# Side-chain swaps in a minibinder against an MD-2-related lipid-recognition protein-like target

The target is an MD-2-related lipid-recognition protein-like sequence from Apocrita.

Target sequence: MPSIPIPSPYLSGLSALVFSLTSYHLTPRHATRMTSSSILFFATILLTVNADVVQWKPCPTEPNTPSFCEINEVRVNPCKEAAQGKACNLKKGEDAKISFDFTPKFTSSKLESRAYWANQLVDLPLMGMKTDACKDGTACPINKDAKNTYTINLPISKKYPVRPFDVKWKLWNVEKEEEACCFIFQIKLVK

Starting binder: MKFRYTLDEMLDILEKEAGKEKFEEMEDLDKIKDYVKKKLKEGIEDEELREFYAEFLILIEMFEQ

Folding the sequences together gives this model.
């Protein structure tokens, strides 16, 4: 039975892989002598976190749904909170810059993109963003298995309430809408 | 669940109904919820407006989970 690889919701960048390598090096018989080395490895790992790279999770999928896209990295600016692994504080009424790297399992010359205010039960589209991704987000055509970058400014309405929001982002082939990239990240809207 | 309005549309309608000054006082979701509950409790004769406020309350409560 072929299985679709399930993306781990705990993988936001390379943090989990680095922890595995650190644990491998911490098993010598002289554990007390290696305590300083363990602390240095931990500190080094923490210092490699990029300030605009944010944690994200894959969109929920129904059973037997094939994966059409790998999300390699998600970046938000401004987001000083990313260095601490926390949700970005975004001021309402100001633009945020959203960028992500993706590797599609499809080829397309017609892409659309949209962000949504999301929770477990509903996705409500954000209005006011540009949705033609070939014109305003990435270079088209995109090719199967080739890494690409999407970048856009997202206007944030002054009318939104101050609170945490989950933002779902979709990018899809207009001619075959199941061929899509999708991820979720959290922000906090502030004054 | 299916909503007739986007969040942007709901906030625009709320601003029109409450007036700009009252809307600006409702800067967080708790204040919006309190206002919506108050309006529903007072009773709303217009069916479309009543449905709007009821739908908005459901959406707010979903975002609180």
């Amino acid at each position: 039975m072929p299985s679709i690889p399930i993306p781990s919701p705990y993988l936001s960048g390379l943090s989990a892989l680095v922890f595995s390598l650190t644990s491998y090096h911490l098993t010598p018989r002289h554990a007390t002598r290696m305590t300083s080395s363990s602390i240095l490895f931990f500190a080094t790992i923490l210092l490699t976190v990029n300030a605009d790279v944010v944690q994200w999770k894959p969109c929920p999928t129904e059973p037997n749904t094939p994966s059409f896209c790998e999300i390699n990295e998600v970046r938000v600016n401004p987001c000083k909170e990313a260095a601490q692994g926390k949700a970005c504080n975004l001021k309402k009424g100001e633009d945020a810059k959203i960028s992500f790297d993706f590797t599609p399992k499809f080829t397309s010359s017609k892409l659309e993109s949209r962000a949504y205010w999301a929770n477990q039960l509903v996705d409500l589209p954000l209005m006011g963003m540009k949705t033609d991704a070939c014109k305003d987000g990435t270079a088209c055509p995109i090719n199967k298995d080739a890494k690409n970058t999407y970048t856009i400014n997202l206007p944030i309405s002054k009318k939104y309430p101050v609170r945490p929001f989950d933002v779902k982002w979709k990018l899809w082939n207009v001619e075959k809408e199941e061929e899509a990239c999708c991820f979720i990240f959290q922000i906090k809207l502030v004054k | 669940m299916k909503f007739r309005y986007t969040l942007d549309e709901m906030l625009d309608i709320l601003e029109k109904e409450a007036g700009k000054e009252k809307f600006e006082e409702m800067e967080d979701l708790d204040k919006i919820k309190d206002y919506v509950k108050k309006k529903l409790k007072e009773g709303i004769e217009d069916e479309e407006l009543r449905e709007f406020y009821a739908e908005f309350l459901i959406l707010i409560e979903m975002f609180e989970q």

All structures and binding outcomes here are computed predictions, and none has been measured in an experiment.

## 1. Mutant E61F

Binder residue E61, in helix 4, has no persistent contact with the target. Swapping it for phenylalanine leaves predicted binding essentially unchanged. F61 also fails to engage the target, which probably explains why so different a side chain matters so little. The starting binder remains the working design.

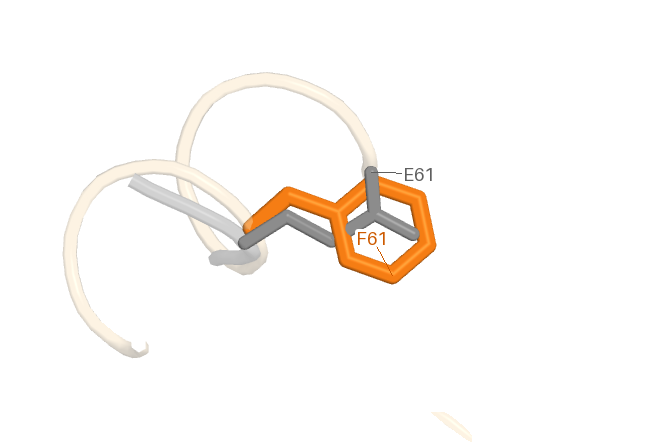
The E61F swap, with no target residue near enough to draw; close-ups show the old side chain in gray, the new one in orange and target residues in blue. These views use one predicted model apiece and draw its polar contacts as dashes; the text counts only contacts that most of the models share.

## 2. Mutant L29A

L29, in binder helix 3, rests against target P161 and R163. With alanine here, the modelled interaction is about as strong as before. A29 only grazes target P161, V162 and R163, and binder F63 loses touch with target F165. The leucine's packing appears dispensable, but the swap offers no gain and is not kept.

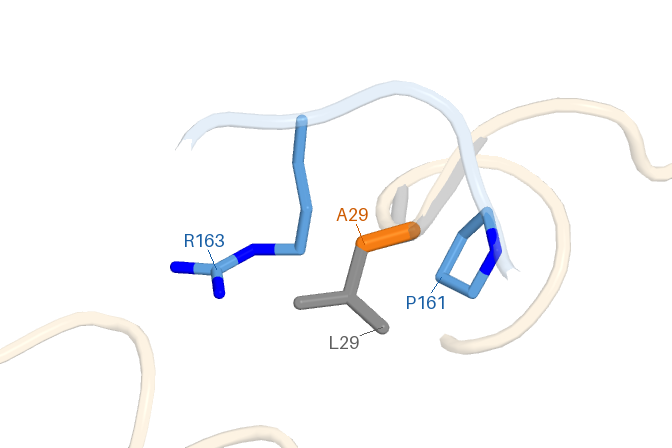
L29A beside target P161 and R163.

## 3. Mutant L7F

In binder helix 1, L7 lies against the target aromatics W117, Y160 and F165. Phenylalanine is predicted to improve binding. F7 retains these partners and also reaches target P161. A larger, flat ring probably fills this hydrophobic patch more completely, and both aromatic and proline rings are good packing surfaces for it. L7F enters the working design.

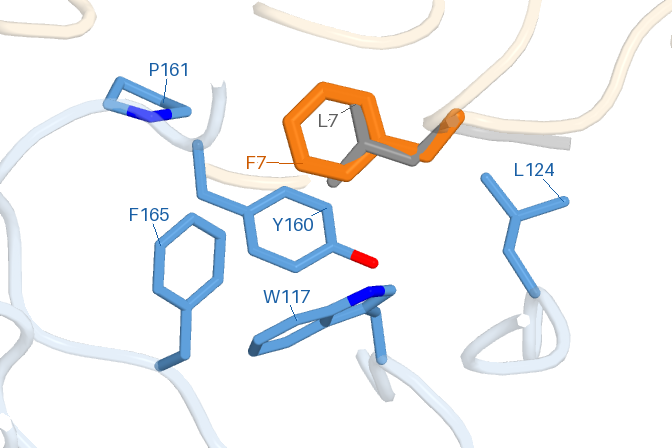
L7F among target W117, L124, Y160, P161 and F165.

## 4. Mutant E27P/L59R

Binder loop residue E27 makes a backbone-to-backbone hydrogen bond with target V162 and lies against target K191, forming a salt bridge. L59, in binder helix 4, contacts target L124. The double mutant is a far poorer predicted binder and is set aside.

No reliable pose emerges, so new contacts cannot be assigned. Proline restricts the backbone and lacks an amide hydrogen, while arginine brings charge to a nonpolar contact. Either or both could be responsible.

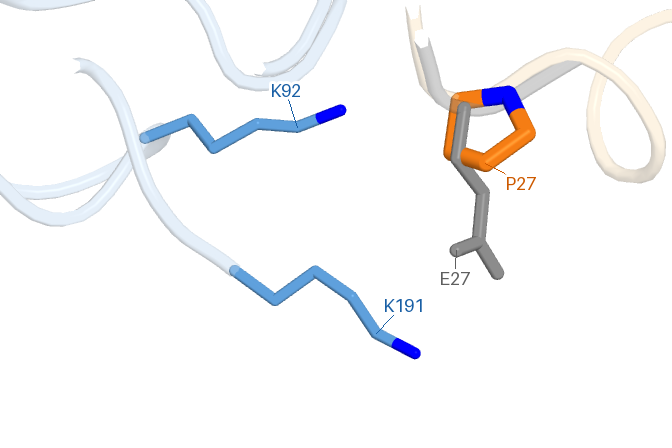
E27P near target K92 and K191, with the mutant overlaid on the earlier design's pose.

## 5. Mutant E61F/M62A

Both swaps fall in binder helix 4, where E61 makes no lasting target contact and M62 leans on target L121 and V122. The modelled interaction gets much stronger.

F61 still has no regular partner, while A62 sits against target N119 and L121. Elsewhere, binder M1 and F3 gain contact with target L121, and binder L11 with target P161. Shortening residue 62 may let the binder settle more closely against the target. Since E61F alone was neutral in mutant 1, M62A is the likelier cause. Both swaps join L7F in the working design.

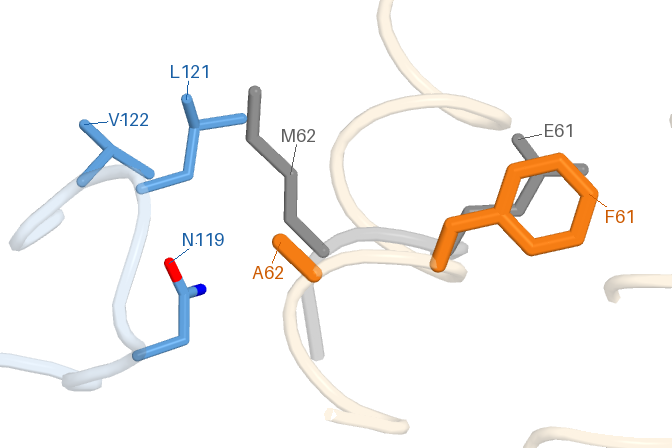
M62A and E61F, shown with target N119, L121 and V122.

## 6. Mutant D12Q

D12, in binder helix 1, forms a salt bridge with target K159. Glutamine is predicted to impair binding severely, and the complex has no dependable pose. A neutral amide can hydrogen-bond but cannot balance the lysine's charge, so the lost ion pair is a plausible cause, even though binder E15 also pairs with K159 in the working design. D12 stays.

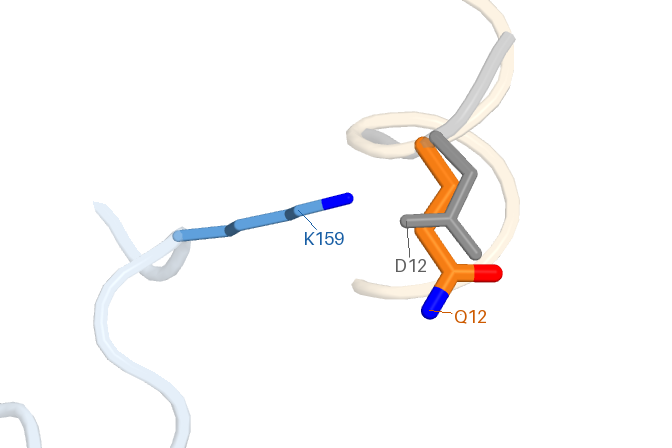
D12Q next to target K159, with the mutant superimposed on the earlier design's pose.

## 7. Mutant M1I

The binder's N-terminal M1 touches target L121. Isoleucine is computed to be neither favorable nor unfavorable. I1 makes the same contact, suggesting that either hydrophobic side chain serves at this chain end. The working design keeps M1.

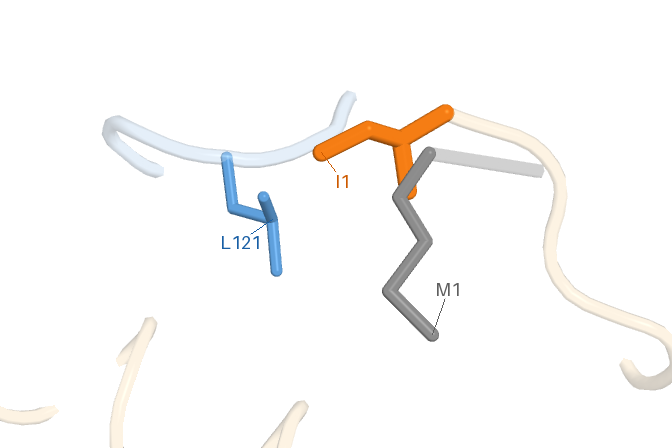
M1I alongside target L121.

## 8. Mutant T6S/D8E

Binder T6, in the loop before helix 1, contacts target P125 and M127. D8, in that helix, lies against target M127 and Y160, hydrogen-bonding to Y160 and to the M127 backbone. Together the swaps are expected to hurt binding.

S6 retains M127 but loses P125, and E8 stays against its neighbors without the hydrogen bonds. Binder M1 also parts from target L121. Serine lacks threonine's methyl group, and glutamate's extra methylene may carry the carboxylate past its partners. The share of each swap is unknown, and neither is adopted.

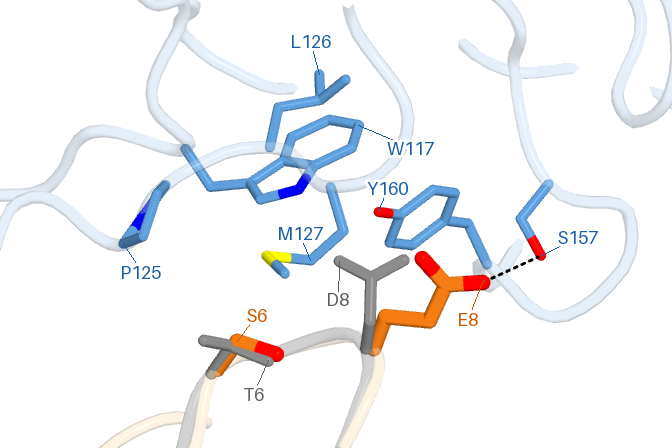
D8E and T6S with target W117, P125, L126, M127, S157 and Y160.

## 9. Mutant F3L/A62G

F3, in the binder's N-terminal loop, covers target L121, V122 and L124, while binder A62 meets target N119 and L121. This mutant is a poorer predicted binder.

L3 reaches only V122, and G62 trades its packing for a backbone-to-backbone hydrogen bond with target Q120. Other contacts shift too: binder F7 and F63 gain target L124, and the binder L59 backbone hydrogen-bonds to target N119, but binder T6 loses target P125 and binder L11 loses target P161. Reduced nonpolar coverage or glycine's tendency to loosen a helix could explain the decline, and the swaps cannot be judged separately. Both are dropped.

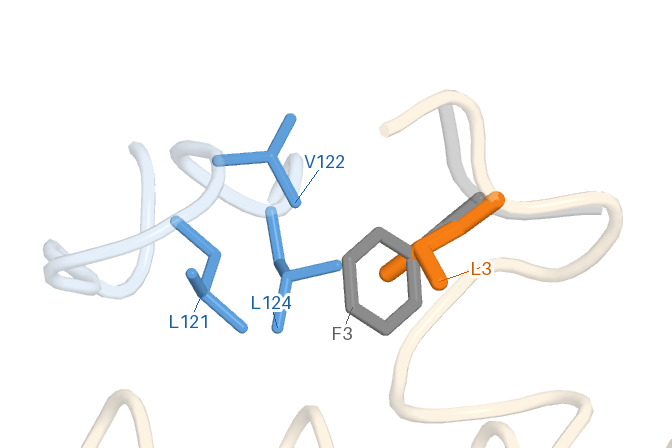
F3L by target L121, V122 and L124.

## 10. Mutant L11Y

L11, in binder helix 1, nestles against target K159, Y160 and P161. Tyrosine is computed to be strongly unfavorable, with no trustworthy pose. The long, rigid, hydroxyl-tipped ring may not fit where leucine does, although there are no contacts to confirm this. The working design retains L11.

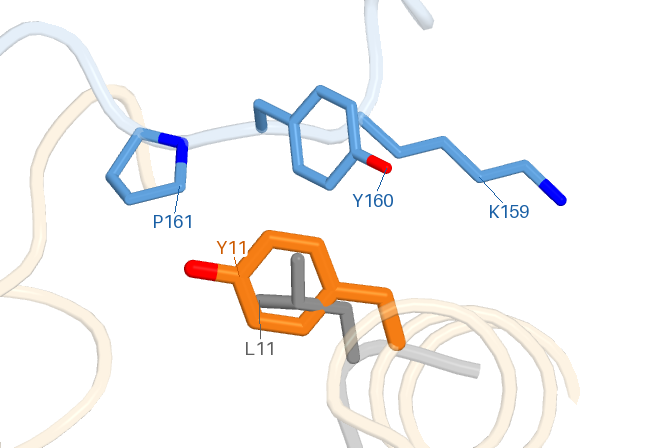
L11Y with target K159, Y160 and P161.

## 11. Mutant E27Q

Binder E27 pairs its backbone with target V162 and its charge with target K191. Predicted binding holds roughly steady with glutamine. Q27 preserves the backbone hydrogen bond, rests against K191 and gains a hydrogen bond to target K92. The salt bridge thus seems replaceable when these other interactions are available. Without a gain, the swap is not carried forward.

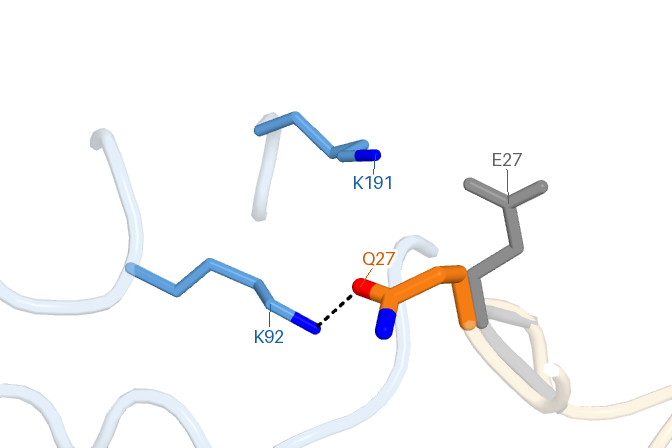
E27Q near target K92 and K191.

## 12. Mutant A62M

This swap restores the original methionine where binder A62 contacts target N119 and L121. The modelled interaction gets much weaker.

M62 touches the same residues, but binder M1 and F3 lose target L121, and binder L11 loses target P161. These are the very contacts gained in mutant 5. Because F61 is still present, the comparison ties that earlier gain to M62A and suggests that methionine's bulk holds the partners apart. A62 is retained.

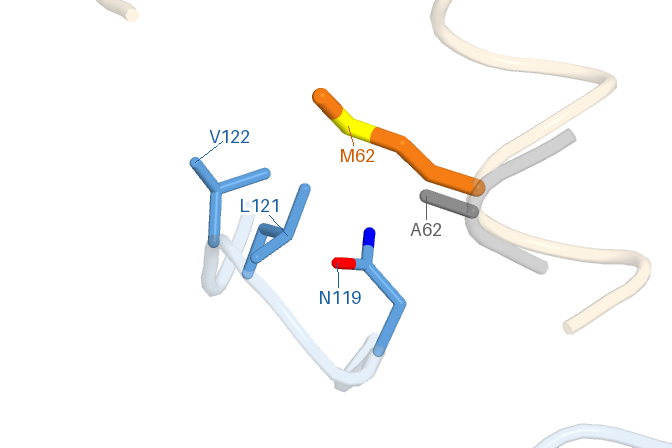
A62M beside target N119, L121 and V122.

## 13. Mutant A62S

Serine adds a hydroxyl to binder A62, whose methyl group meets target N119 and L121. The swap is predicted to impair binding greatly.

S62 hydrogen-bonds to N119 and still touches L121, while binder M1 loses L121. These modest changes do not fully explain so large an effect. The new bond may not repay the cost of removing water from the hydroxyl, and serine also supports helices less well than alanine. Small size alone appears insufficient, and A62 stays.

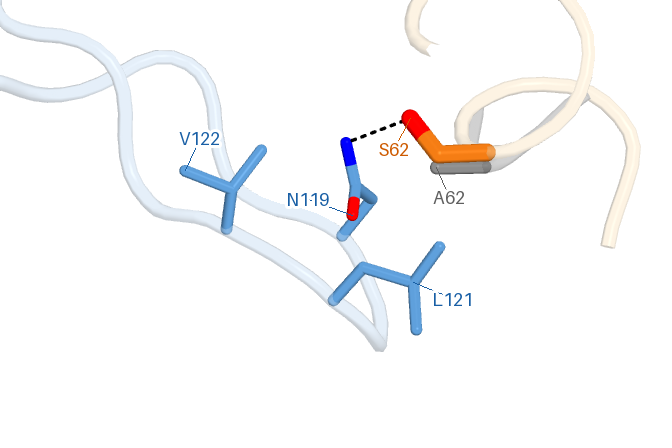
A62S beside target N119, L121 and V122.

## 14. Mutant D8R/E27V

Binder D8 hydrogen-bonds to target Y160 and the M127 backbone, and binder E27 engages target V162 and K191. The combination is expected to hurt binding badly, and no credible pose is found.

Arginine is long, positive and unable to accept hydrogen bonds as aspartate does. Valine cannot offer the polar side-chain contacts of E27 or Q27. Neither swap is isolated, though mutant 11 suggests that losing the charge at position 27 is not enough to account for the result. The working design is unchanged.

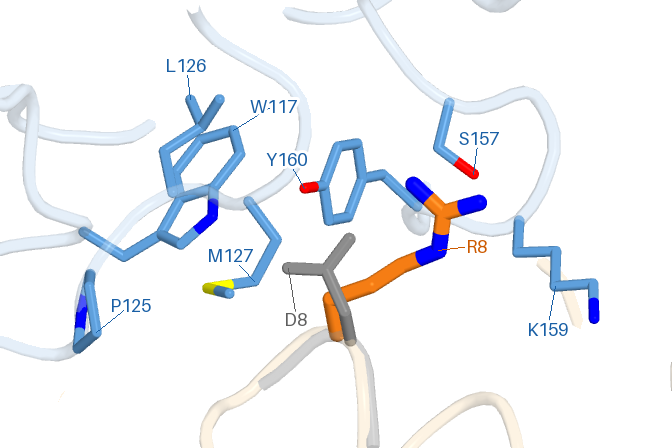
D8R placed on the earlier design's pose, with target W117, P125, L126, M127, S157, K159 and Y160.

## 15. Mutant L59W

L59, in binder helix 4, sits against target L124. The tryptophan mutant is a much poorer predicted binder.

W59 extends to target W117 and V122 as well as L124, but helix 1 suffers. Binder F7 loses target Y160, binder D8 loses its hydrogen bond to the target M127 backbone, and binder L11 loses target P161. The bulky indole probably gains local contact by displacing the rest of the interface. L59 is kept.

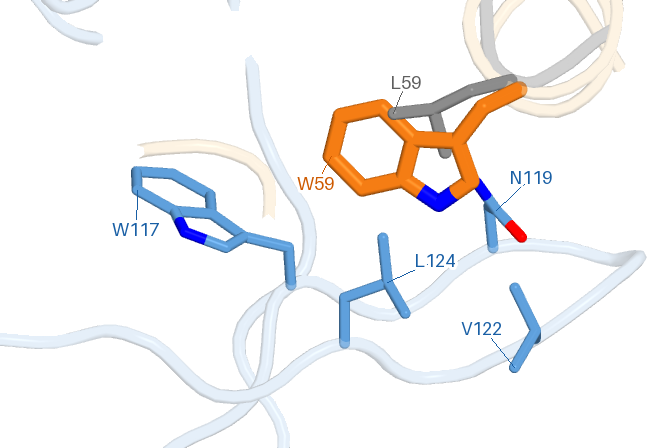
L59W among target W117, N119, V122 and L124.

## 16. Mutant F63Y

F63, in binder helix 4, lies against target W117 and F165, and its backbone hydrogen-bonds to target R163. Tyrosine is computed to be highly unfavorable.

Y63 keeps these interactions, touches target N119 and adds a hydrogen bond to the W117 backbone, so the contacts do not explain the loss. One possibility is that burying the hydroxyl costs more than its bond returns. The swap is not adopted.

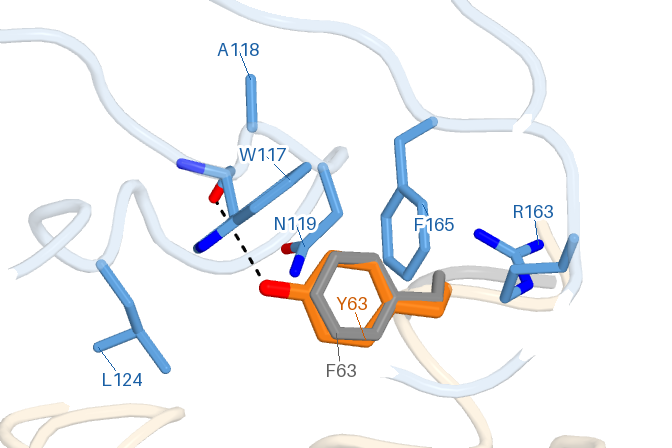
F63Y with target W117, A118, N119, L124, R163 and F165.

## Final design and what the predictions favor

The best design is mutant 5, which carries L7F/E61F/M62A and is predicted to bind far better than the starting binder.

Final sequence: MKFRYTFDEMLDILEKEAGKEKFEEMEDLDKIKDYVKKKLKEGIEDEELREFYAEFLILIFAFEQ

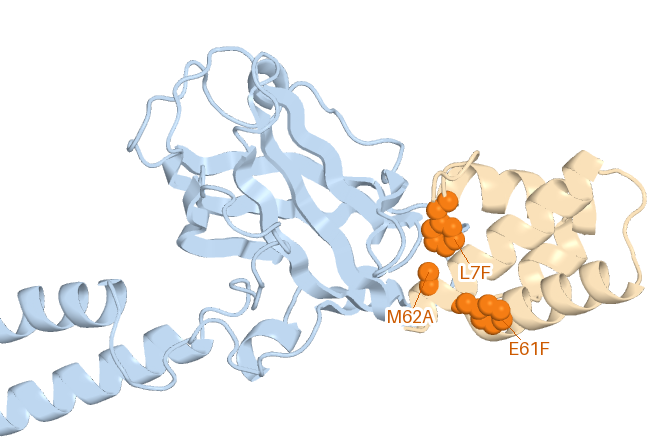
The final complex, with the target in pale blue, the binder in pale orange and side chains that differ from the start as orange spheres.

The predictions favor closely fitted nonpolar side chains at the heart of this interface. Binder F7 and F63 suit the aromatic patch around target W117 and F165, while leucine suits binder position 11, against target K159 to P161, and position 59, against target L124. Position 62 does best with alanine, which appears to let binder M1 and F3 reach target L121.

Among polar contacts, the predictions favor an acidic binder residue 12 facing target K159. Binder D8, bonded to target M127 and Y160, is also worth keeping, as are F3 and T6, although these were changed only in paired swaps. Binder position 27 accepts glutamate or glutamine, both of which maintain the backbone bond to target V162. Positions 1, 29 and 61 tolerate the swaps tried.

The changes to avoid are added bulk at binder positions 11, 59 and 62, a hydroxyl at 62 or 63, and loss of the charge at 12. In these models, an extra contact or hydrogen bond is no assurance of stronger binding, and the fit of the whole interface appears to matter more.